Design review of an antibody Fv against a Solirubrobacter MEDS domain protein

The surface covered by the antibody was made mostly of loops and helices, combining a hydrophobic patch, a proline- and glycine-containing loop and a rim of charged side chains. It belonged to a MEDS domain-containing protein from Solirubrobacter.

Target sequence: MDSALESAFPGAACPHVAVLLPTPAEVAPTLASFYALGAKRNGWLFHRSLAGHADTDRASLTAAGLDVAQLEADGRMVFSEIELTISVEDYVHAWEPEFEAALARGFDAAWWARFPIGPDAEIIERSVDYDRAWDDHFHDRPCVSLCLFIVGDLERDHRAAQLALTHDTVLSG

Starting Fv: VH: EVQLQQSGAELVKPGASVKLSCTASGFDIDDASMHWVKQRPEKGLEWIGRIYKGYGLLKYDPKFQDKATITADTSSNTAYLQLSSLTSEDTAVYYCAGITYGGDEYWGQGTTLTVSS VL: DIQMTQSPASLSASVGETVTITCRASGNIKDDLAWYQQKQGKSPQLLVYNADKLEDGVPSRFSGSGSGTQYSLKINSLQPEDFGSYYCQHEESGPLTFGGGTKLEIK

The two are predicted to dock like this:
Amino acid sequence: MDSALESAFPGAACPHVAVLLPTPAEVAPTLASFYALGAKRNGWLFHRSLAGHADTDRASLTAAGLDVAQLEADGRMVFSEIELTISVEDYVHAWEPEFEAALARGFDAAWWARFPIGPDAEIIERSVDYDRAWDDHFHDRPCVSLCLFIVGDLERDHRAAQLALTHDTVLSG
Amino acid sequence: EVQLQQSGAELVKPGASVKLSCTASGFDIDDASMHWVKQRPEKGLEWIGRIYKGYGLLKYDPKFQDKATITADTSSNTAYLQLSSLTSEDTAVYYCAGITYGGDEYWGQGTTLTVSS
Amino acid sequence: DIQMTQSPASLSASVGETVTITCRASGNIKDDLAWYQQKQGKSPQLLVYNADKLEDGVPSRFSGSGSGTQYSLKINSLQPEDFGSYYCQHEESGPLTFGGGTKLEIK
Repeated sequence: MDSALESAFPGAACPHVAVLLPTPAEVAPTLASFYALGAKRNGWLFHRSLAGHADTDRASLTAAGLDVAQLEADGRMVFSEIELTISVEDYVHAWEPEFEAALARGFDAAWWARFPIGPDAEIIERSVDYDRAWDDHFHDRPCVSLCLFIVGDLERDHRAAQLALTHDTVLSG
Repeated sequence: EVQLQQSGAELVKPGASVKLSCTASGFDIDDASMHWVKQRPEKGLEWIGRIYKGYGLLKYDPKFQDKATITADTSSNTAYLQLSSLTSEDTAVYYCAGITYGGDEYWGQGTTLTVSS
Repeated sequence: DIQMTQSPASLSASVGETVTITCRASGNIKDDLAWYQQKQGKSPQLLVYNADKLEDGVPSRFSGSGSGTQYSLKINSLQPEDFGSYYCQHEESGPLTFGGGTKLEIK
């Protein structure tokens, strides 16, 4: 996975990469590799968690070998919890000041990821809307995005397959 | 091993309330879509509603909006179905089902509810 | 709301026969249709998703087909363990809608 991730992020333009994982067990190691690569490339790391799950995500990434405590202490990594009640427009606009502040501090790009979308049709639909708004707003900005999918979820919901069409590169894990 | 274990059979009087439980092992209910389904022999399977606790999503079939209350408790990894103002029409088997990451689907064994005067 | 009409309501067949169960939707459901088997006293089990995809572990004598508003479940070479009830099911964003069911009986 590490070398495939490096190849997908060659340092030009703002890539939006999808990774198709066979099982949930690969999620934390894949995210840890993504954020480690971002740290090596002077990235500001932005992790989106489910509401109430930021600490769980910190623990999972730490167990996968990412030094979350040091990255947060250095101001290089931020965890943000998502609420499904926030509008797509507000989600994008509320994030933008932190993104601009990170660039002003000297980071070369934002490195954004989240845990994979769940098996619920409403969650898949909202995630499509957020990903499209994110792309529309940030596609020419210094922002690197990783979206994870579990293969079984894609096989069971054609809207998840449509979501993959919004990505520049699709990797198989 | 993934399992949904439902509470035991209930015999209750009309007008009462009952709270049925569904405890998950092998996955976290915060990461799952937890559904409740009613089955009467002459009516087949009827969806009652679903909770996805991790995202705060809760939805009911309109027929059950005033009858059912679905909740979940993360600390006990348990989803609940409360039925109020019971009548003989509520006599049924009630199933819980969980849909987890990867689209894997698990069903509980069912709970028989009998409403009898 | 999409309504699911399942037919026949009951079906008698012998071991070794091929049977077909149908499900009609009140509007185009774009292959978002599942088939469930329920043996007496047991919980439902998923057989087919997305109209024609077999769930892991389901015997290949089961197959789903159809598109738009018309869908079918076919069981080739019926086995004794196949008797029970069958339900089609459609999901829109959240709500699940089941067909009325088909009881498949010996003879």

All structures were modelled, and every statement about binding is a prediction drawn from those models, with nothing measured. HC and LC mark the antibody's heavy and light chains, each numbered sequentially, and residues without either tag are the target's. The baseline is the best design at the time of each trial.

Trial 1. With serine in place of HC Asp30, the design was predicted to bind more weakly than the baseline. The aspartate in CDR-H1 had hydrogen-bonded to His53 and rested against it. The variant could not be placed reliably on the target, so it is only an inference that the shorter, uncharged serine made a poorer partner for the histidine.

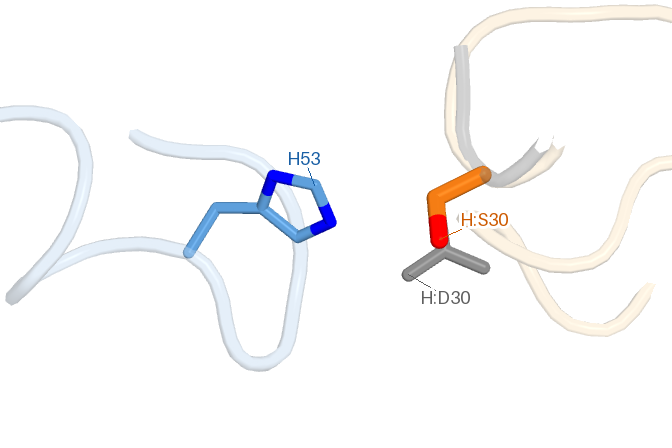
Serine in place of HC Asp30 near His53, overlaid on the baseline pose, with the old side chain gray, the new one orange and target residues blue. These views use one predicted model apiece and draw its polar contacts as dashes; the description keeps to bonds found in a majority of the models.

Trial 2. Aspartate in place of LC Glu91 left predicted binding about the same. The glutamate in CDR-L3 had lain against Ala121, whereas the aspartate, one carbon shorter, only grazed Ala121 and Arg159. LC Tyr49 also lost contact with Glu155. Neither loss seemed to matter much, and the baseline stayed.

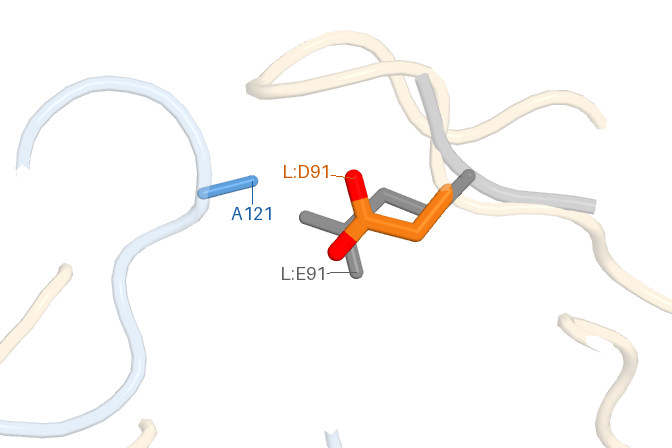
Aspartate in place of LC Glu91, beside Ala121.

Trial 3. Glycine in place of HC Tyr52, together with phenylalanine in place of HC Tyr101, was expected to give a weaker binder. HC Tyr52 had covered Pro119 and Asp120, while HC Tyr101 in CDR-H3 had lain along Pro116, Gly118 and Pro119 and hydrogen-bonded to the Pro116 backbone. No dependable complex emerged. Losing the first ring or the second ring's hydroxyl could have been responsible.

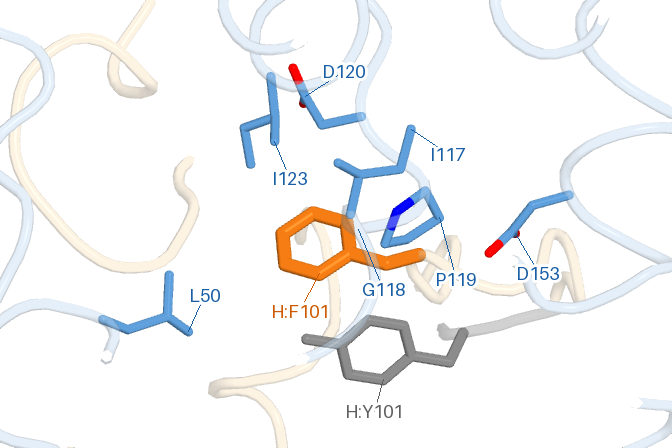
Phenylalanine in place of HC Tyr101, overlaid on the baseline pose, with Gly118, Pro119 and Asp153 among the residues drawn.

Trial 4. Predicted binding was weaker with proline in place of HC Tyr55 and threonine in place of HC Leu57. These CDR-H2 residues had shared the hydrophobic patch, the tyrosine meeting Leu50, Leu84 and Ile123, and the leucine meeting Leu84, Glu122 and Ile123. The variant's placement was uncertain, but both replacements offered less nonpolar surface, and proline may also have distorted the loop.

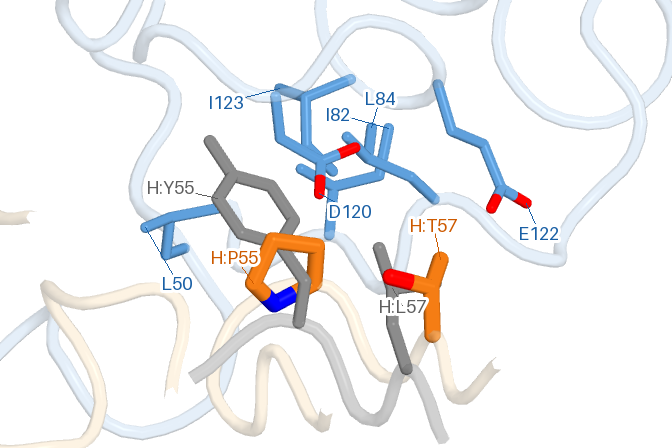
Proline in place of HC Tyr55 and threonine in place of HC Leu57, near Leu50, Leu84 and Ile123.

Trial 5. Serine in place of LC Asn50 made for a design expected to be a weaker binder. The asparagine in CDR-L2 had hydrogen-bonded to the Glu155 backbone and leaned on Arg156. Serine may have been too short to do both, although the model was too uncertain to show this.

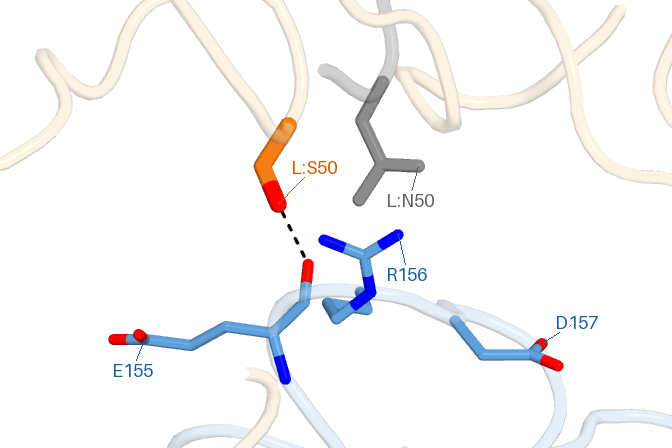
Serine in place of LC Asn50, with Glu155, Arg156 and Asp157.

Trial 6. A variant carrying glycine in place of HC Tyr52 and threonine in place of LC Glu55 was predicted to bind more weakly. It gave up both the ring over Pro119 and Asp120 and the carboxylate that had formed a salt bridge with Arg156. It had no reliable pose, and the two effects could not be separated.

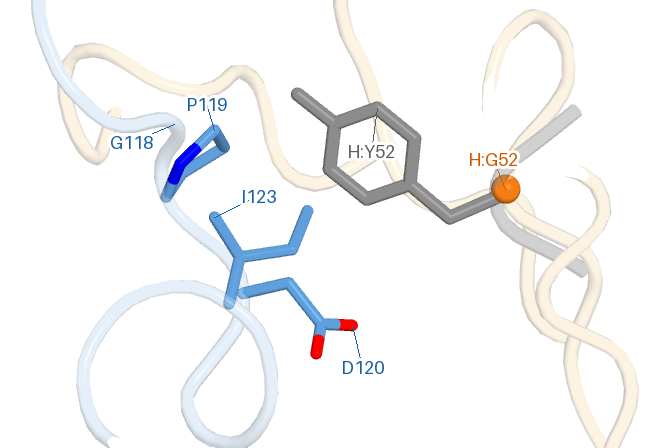
Glycine in place of HC Tyr52, overlaid on the baseline pose, near Gly118, Pro119, Asp120 and Ile123.

Trial 7. Isoleucine in place of HC Ser33 and alanine in place of HC Tyr55 together lowered predicted affinity. The serine had hydrogen-bonded to Asp120, which an isoleucine side chain cannot do, and alanine offered only a methyl group where a ring had met Leu50, Leu84 and Ile123. Either loss was a plausible cause, but no trustworthy complex was obtained.

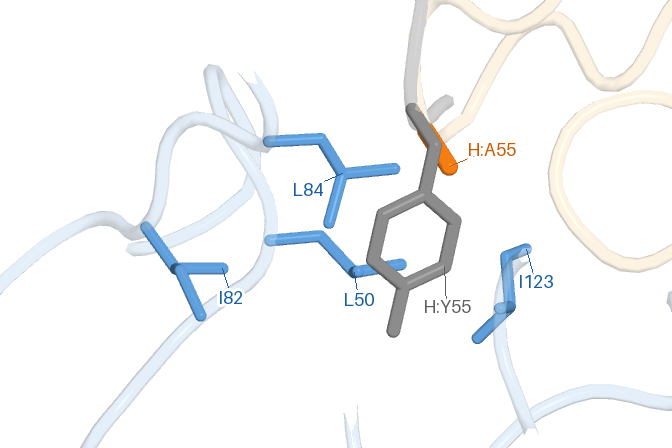
Alanine in place of HC Tyr55, overlaid on the baseline pose, facing Leu50, Ile82, Leu84 and Ile123.

Trial 8. Given leucine in place of HC Gly54, the Fv was expected to be a weaker binder. The glycine had only brushed Leu50 and Ala51, and the variant's position was unresolved, so contacts explained little. Leucine may have crowded the site or disfavored a backbone turn that glycine allowed.

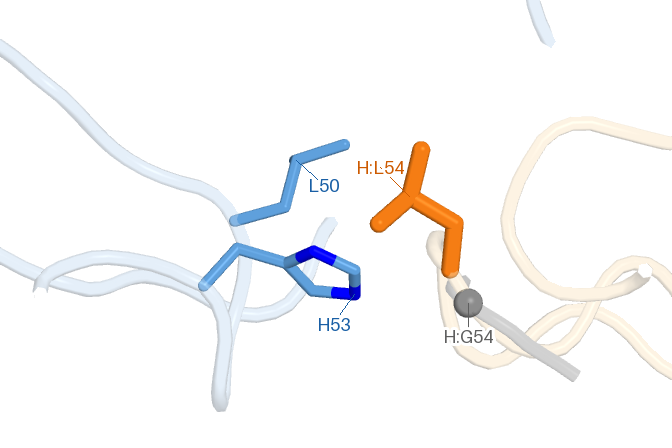
Leucine in place of HC Gly54, near Leu50 and His53.

Trial 9. Isoleucine in place of HC Tyr55, this time the only substitution, was predicted to bind more weakly. No convincing pose showed what replaced the ring's contacts with Leu50, Leu84 and Ile123. Since isoleucine is strongly hydrophobic, the result suggested that this position also needed reach or a broad, flat face.

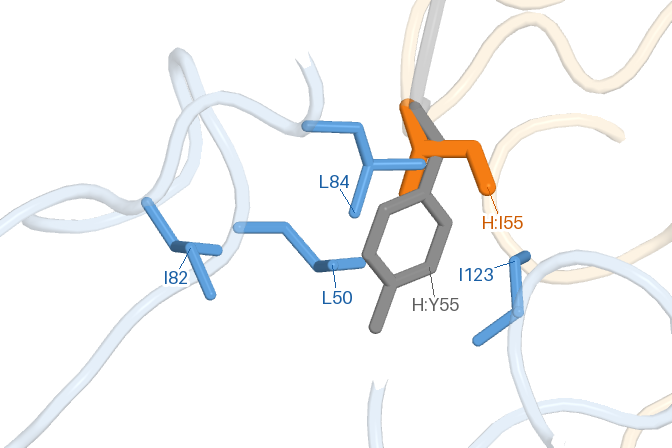
Isoleucine in place of HC Tyr55, overlaid on the baseline pose, facing Leu50, Ile82, Leu84 and Ile123.

Trial 10. A weaker binder was expected from asparagine in place of HC Leu57. The leucine had nestled against Leu84, Glu122 and Ile123. Asparagine is similar in size but polar, and like the earlier threonine it probably suited these mostly nonpolar neighbors poorly, though its placement remained uncertain.

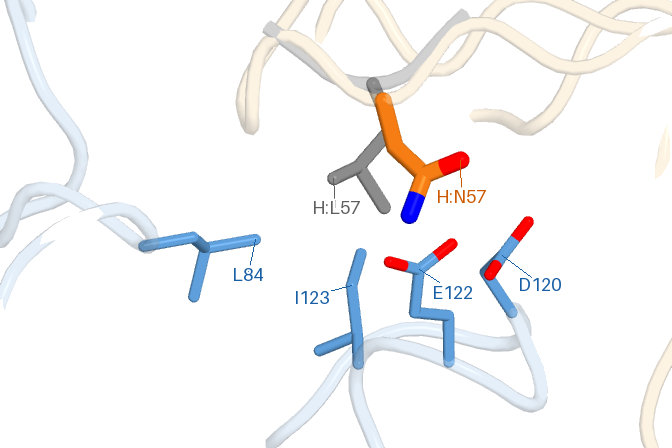
Asparagine in place of HC Leu57, overlaid on the baseline pose, near Leu84, Glu122 and Ile123.

Trial 11. With tryptophan in place of HC Tyr55, the design was predicted to bind far more tightly, and it became the baseline. The indole kept Leu50 and Ile123 and reached Ile82 and Ile117, though it left Leu84. Elsewhere, HC Gly54 gained a backbone-to-backbone hydrogen bond with Ala51, LC Asp32 a salt bridge with Arg159, and LC Asn50 a hydrogen bond to the Arg156 backbone. HC Ser33 lost its packing on Asp120, as did LC Tyr49 on Glu155. The larger ring probably filled the patch better and helped reseat the whole Fv.

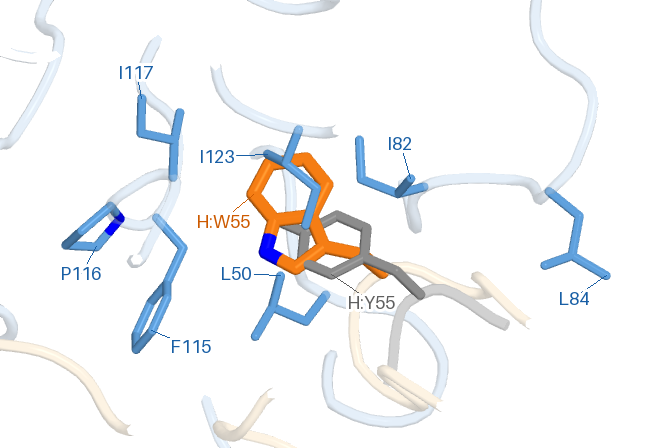
Tryptophan in place of HC Tyr55, among Leu50, Ile82, Leu84, Ile117 and Ile123.

Trial 12. Tyrosine in place of HC Trp55, combined with tryptophan in place of LC Ser93, was expected to be a much weaker binder. The pair removed the indole from the hydrophobic patch and the CDR-L3 hydroxyl that had bonded to Glu125, and the complex could not be modelled with confidence. Undoing the previous substitution was a likely cause, but this trial did not isolate it.

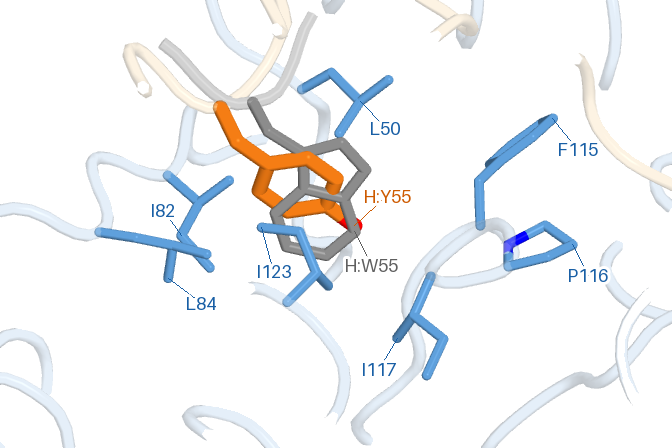
Tyrosine in place of HC Trp55, with Leu50, Ile82, Ile117 and Ile123 among the surrounding residues.

Trial 13. Phenylalanine in place of HC Tyr52, with tryptophan in place of LC Ser93, was predicted to bind more tightly, and both were carried forward. The phenylalanine added Pro119 to the tyrosine's contacts with Asp120 and Ile123. LC Trp93 traded the hydrogen bond to Glu125 for broad contact with Ala121, Ile124, Glu125 and Arg159. HC Tyr101 gained a hydrogen bond to the Gly118 backbone, while LC Asn50 lost its bond to the Arg156 backbone. LC Glu91 formed a salt bridge with Arg159 and exchanged one like-charged neighbor, Asp120, for another, Asp157. Neither substitution could be credited alone, but LC Trp93 was evidently tolerated here, pointing toward the loss of HC Trp55 as the trouble in trial 12.

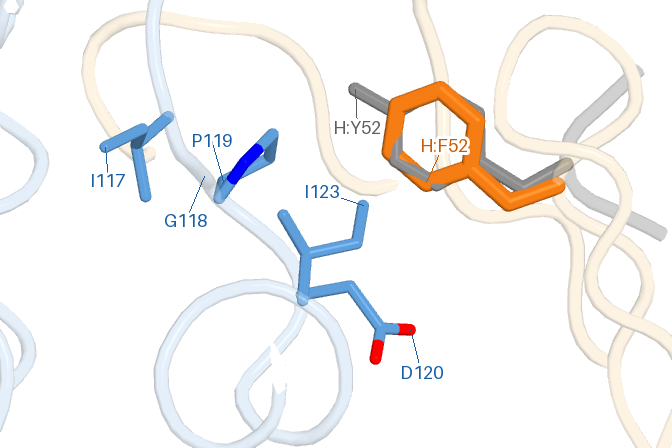
Phenylalanine in place of HC Tyr52, near Pro119, Asp120 and Ile123.

Trial 14. Predicted affinity fell with proline in place of HC Gly103. The glycine's backbone in CDR-H3 had hydrogen-bonded to Asp153 and Arg156. Proline, which is rigid and has no backbone NH, made neither bond and instead pressed against Pro119, Gly152 and Arg156. HC Phe52 also lost Pro119, and HC Tyr101 its bond to Gly118. The new packing and small gains elsewhere apparently did not compensate, and glycine stayed.

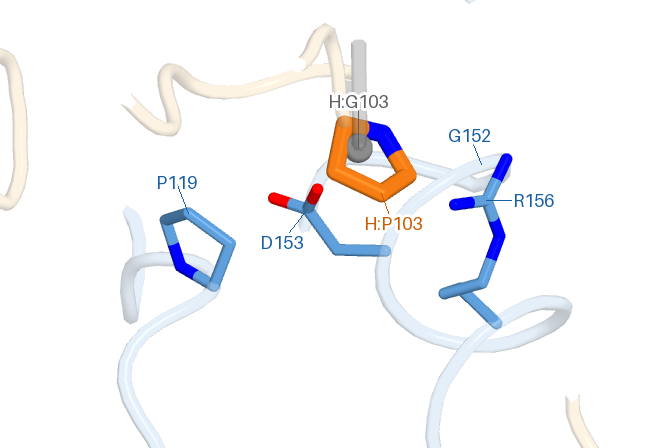
Proline in place of HC Gly103, with Pro119, Gly152, Asp153 and Arg156.

Trial 15. The design with glutamate in place of HC Asp31 and aspartate in place of LC Glu91 was expected to be a stronger binder, and became the baseline. The longer HC side chain settled against Leu50, His53 and Phe115, which the aspartate had only skimmed. LC Asp91 kept the Arg159 salt bridge, added a backbone hydrogen bond to that residue and no longer sat close to the negative Asp157. HC Trp55 also regained contact with Ile117. LC Asp91 had made little difference in trial 2, but its surroundings had since changed, so either substitution or both may have helped.

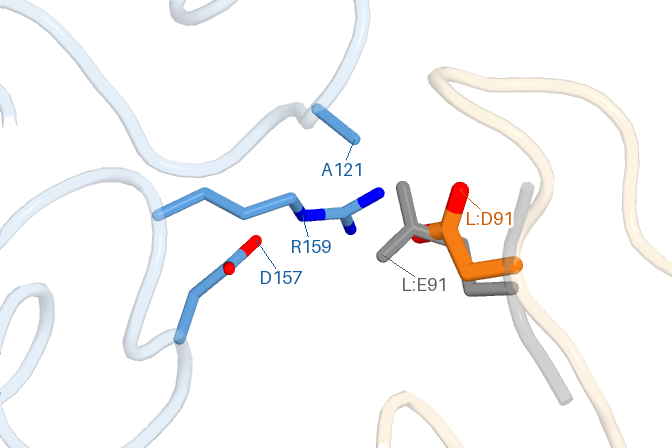
Aspartate in place of LC Glu91, with Ala121, Asp157 and Arg159.

Trial 16. Serine in place of HC Asp30 plus tyrosine in place of HC Trp55 was predicted to bind more weakly, and neither was kept. The serine still hydrogen-bonded to His53 but no longer packed against it. The tyrosine retained Leu50, Ile82, Leu84 and Ile123 and bonded to the Pro116 backbone, yet lost Ile117. Reduced packing at both positions fitted the earlier trials, although their shares were unknown.

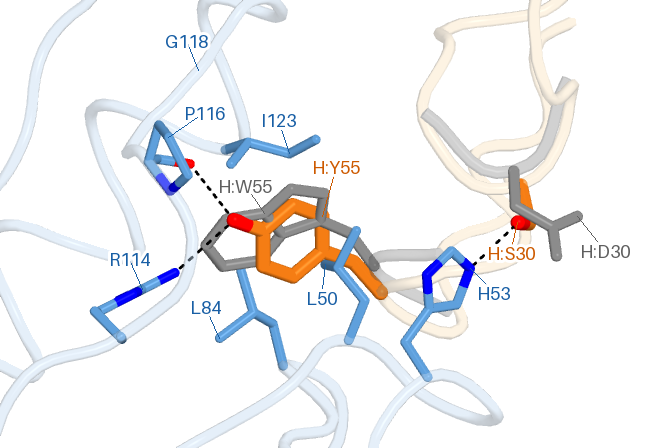
Tyrosine in place of HC Trp55 and serine in place of HC Asp30, with Leu50, His53, Leu84, Pro116 and Ile123.

The best design overall came from trial 15 and carried HC Glu31, HC Phe52, HC Trp55, LC Asp91 and LC Trp93. Its interface was modelled with confidence, and it was predicted to bind far more tightly than the starting Fv.

Final Fv: VH: EVQLQQSGAELVKPGASVKLSCTASGFDIDEASMHWVKQRPEKGLEWIGRIFKGWGLLKYDPKFQDKATITADTSSNTAYLQLSSLTSEDTAVYYCAGITYGGDEYWGQGTTLTVSS VL: DIQMTQSPASLSASVGETVTITCRASGNIKDDLAWYQQKQGKSPQLLVYNADKLEDGVPSRFSGSGSGTQYSLKINSLQPEDFGSYYCQHDEWGPLTFGGGTKLEIK

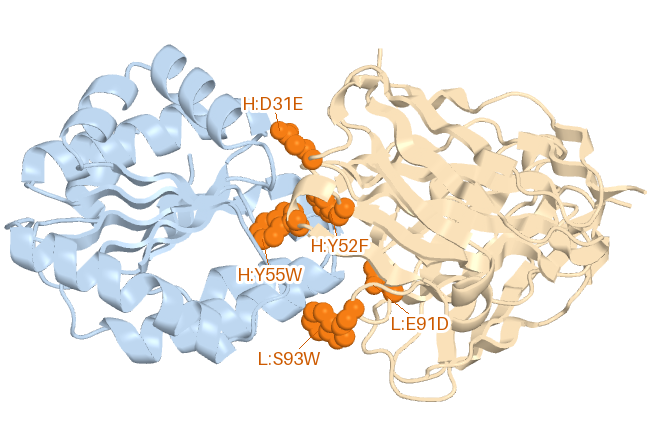
The whole final complex, with the target pale blue, the binder pale orange and side chains that differ from the start as orange spheres.

Above all, the predictions favored a large aromatic side chain on the patch formed by Leu50, Ile82, Leu84, Ile117 and Ile123. Tryptophan at HC 55 was the only substitution that improved predicted binding by itself, and leucine suited neighboring HC 57. The favored design also laid rings along the Pro116 to Asp120 loop, with HC Phe52 supplying nonpolar contact and HC Tyr101 adding hydrogen bonds to the target backbone. LC Trp93 over Ala121, Glu125 and Arg159, and HC Glu31 against Leu50, His53 and Phe115, extended the contact, though each arrived as half of a pair.

Around the rim, the predictions favored complementary polar groups: HC Asp30 at His53, HC Ser33 at Asp120 and LC Asn50 at the Glu155 backbone. Acidic LC Glu55 met Arg156, and LC Asp32 and LC Asp91 met Arg159, while the untested HC Arg50 and HC Lys59 answered the acidic Asp120 and Glu122 region. Glycine was preferred at HC 54 and HC 103, where the backbone itself bonded to the target. The predictions argued against smaller side chains at HC 55, polar ones at HC 57, removing the HC 52 ring, shortening HC 30 or LC 50 to serine, and adding bulk or rigidity at those two glycines.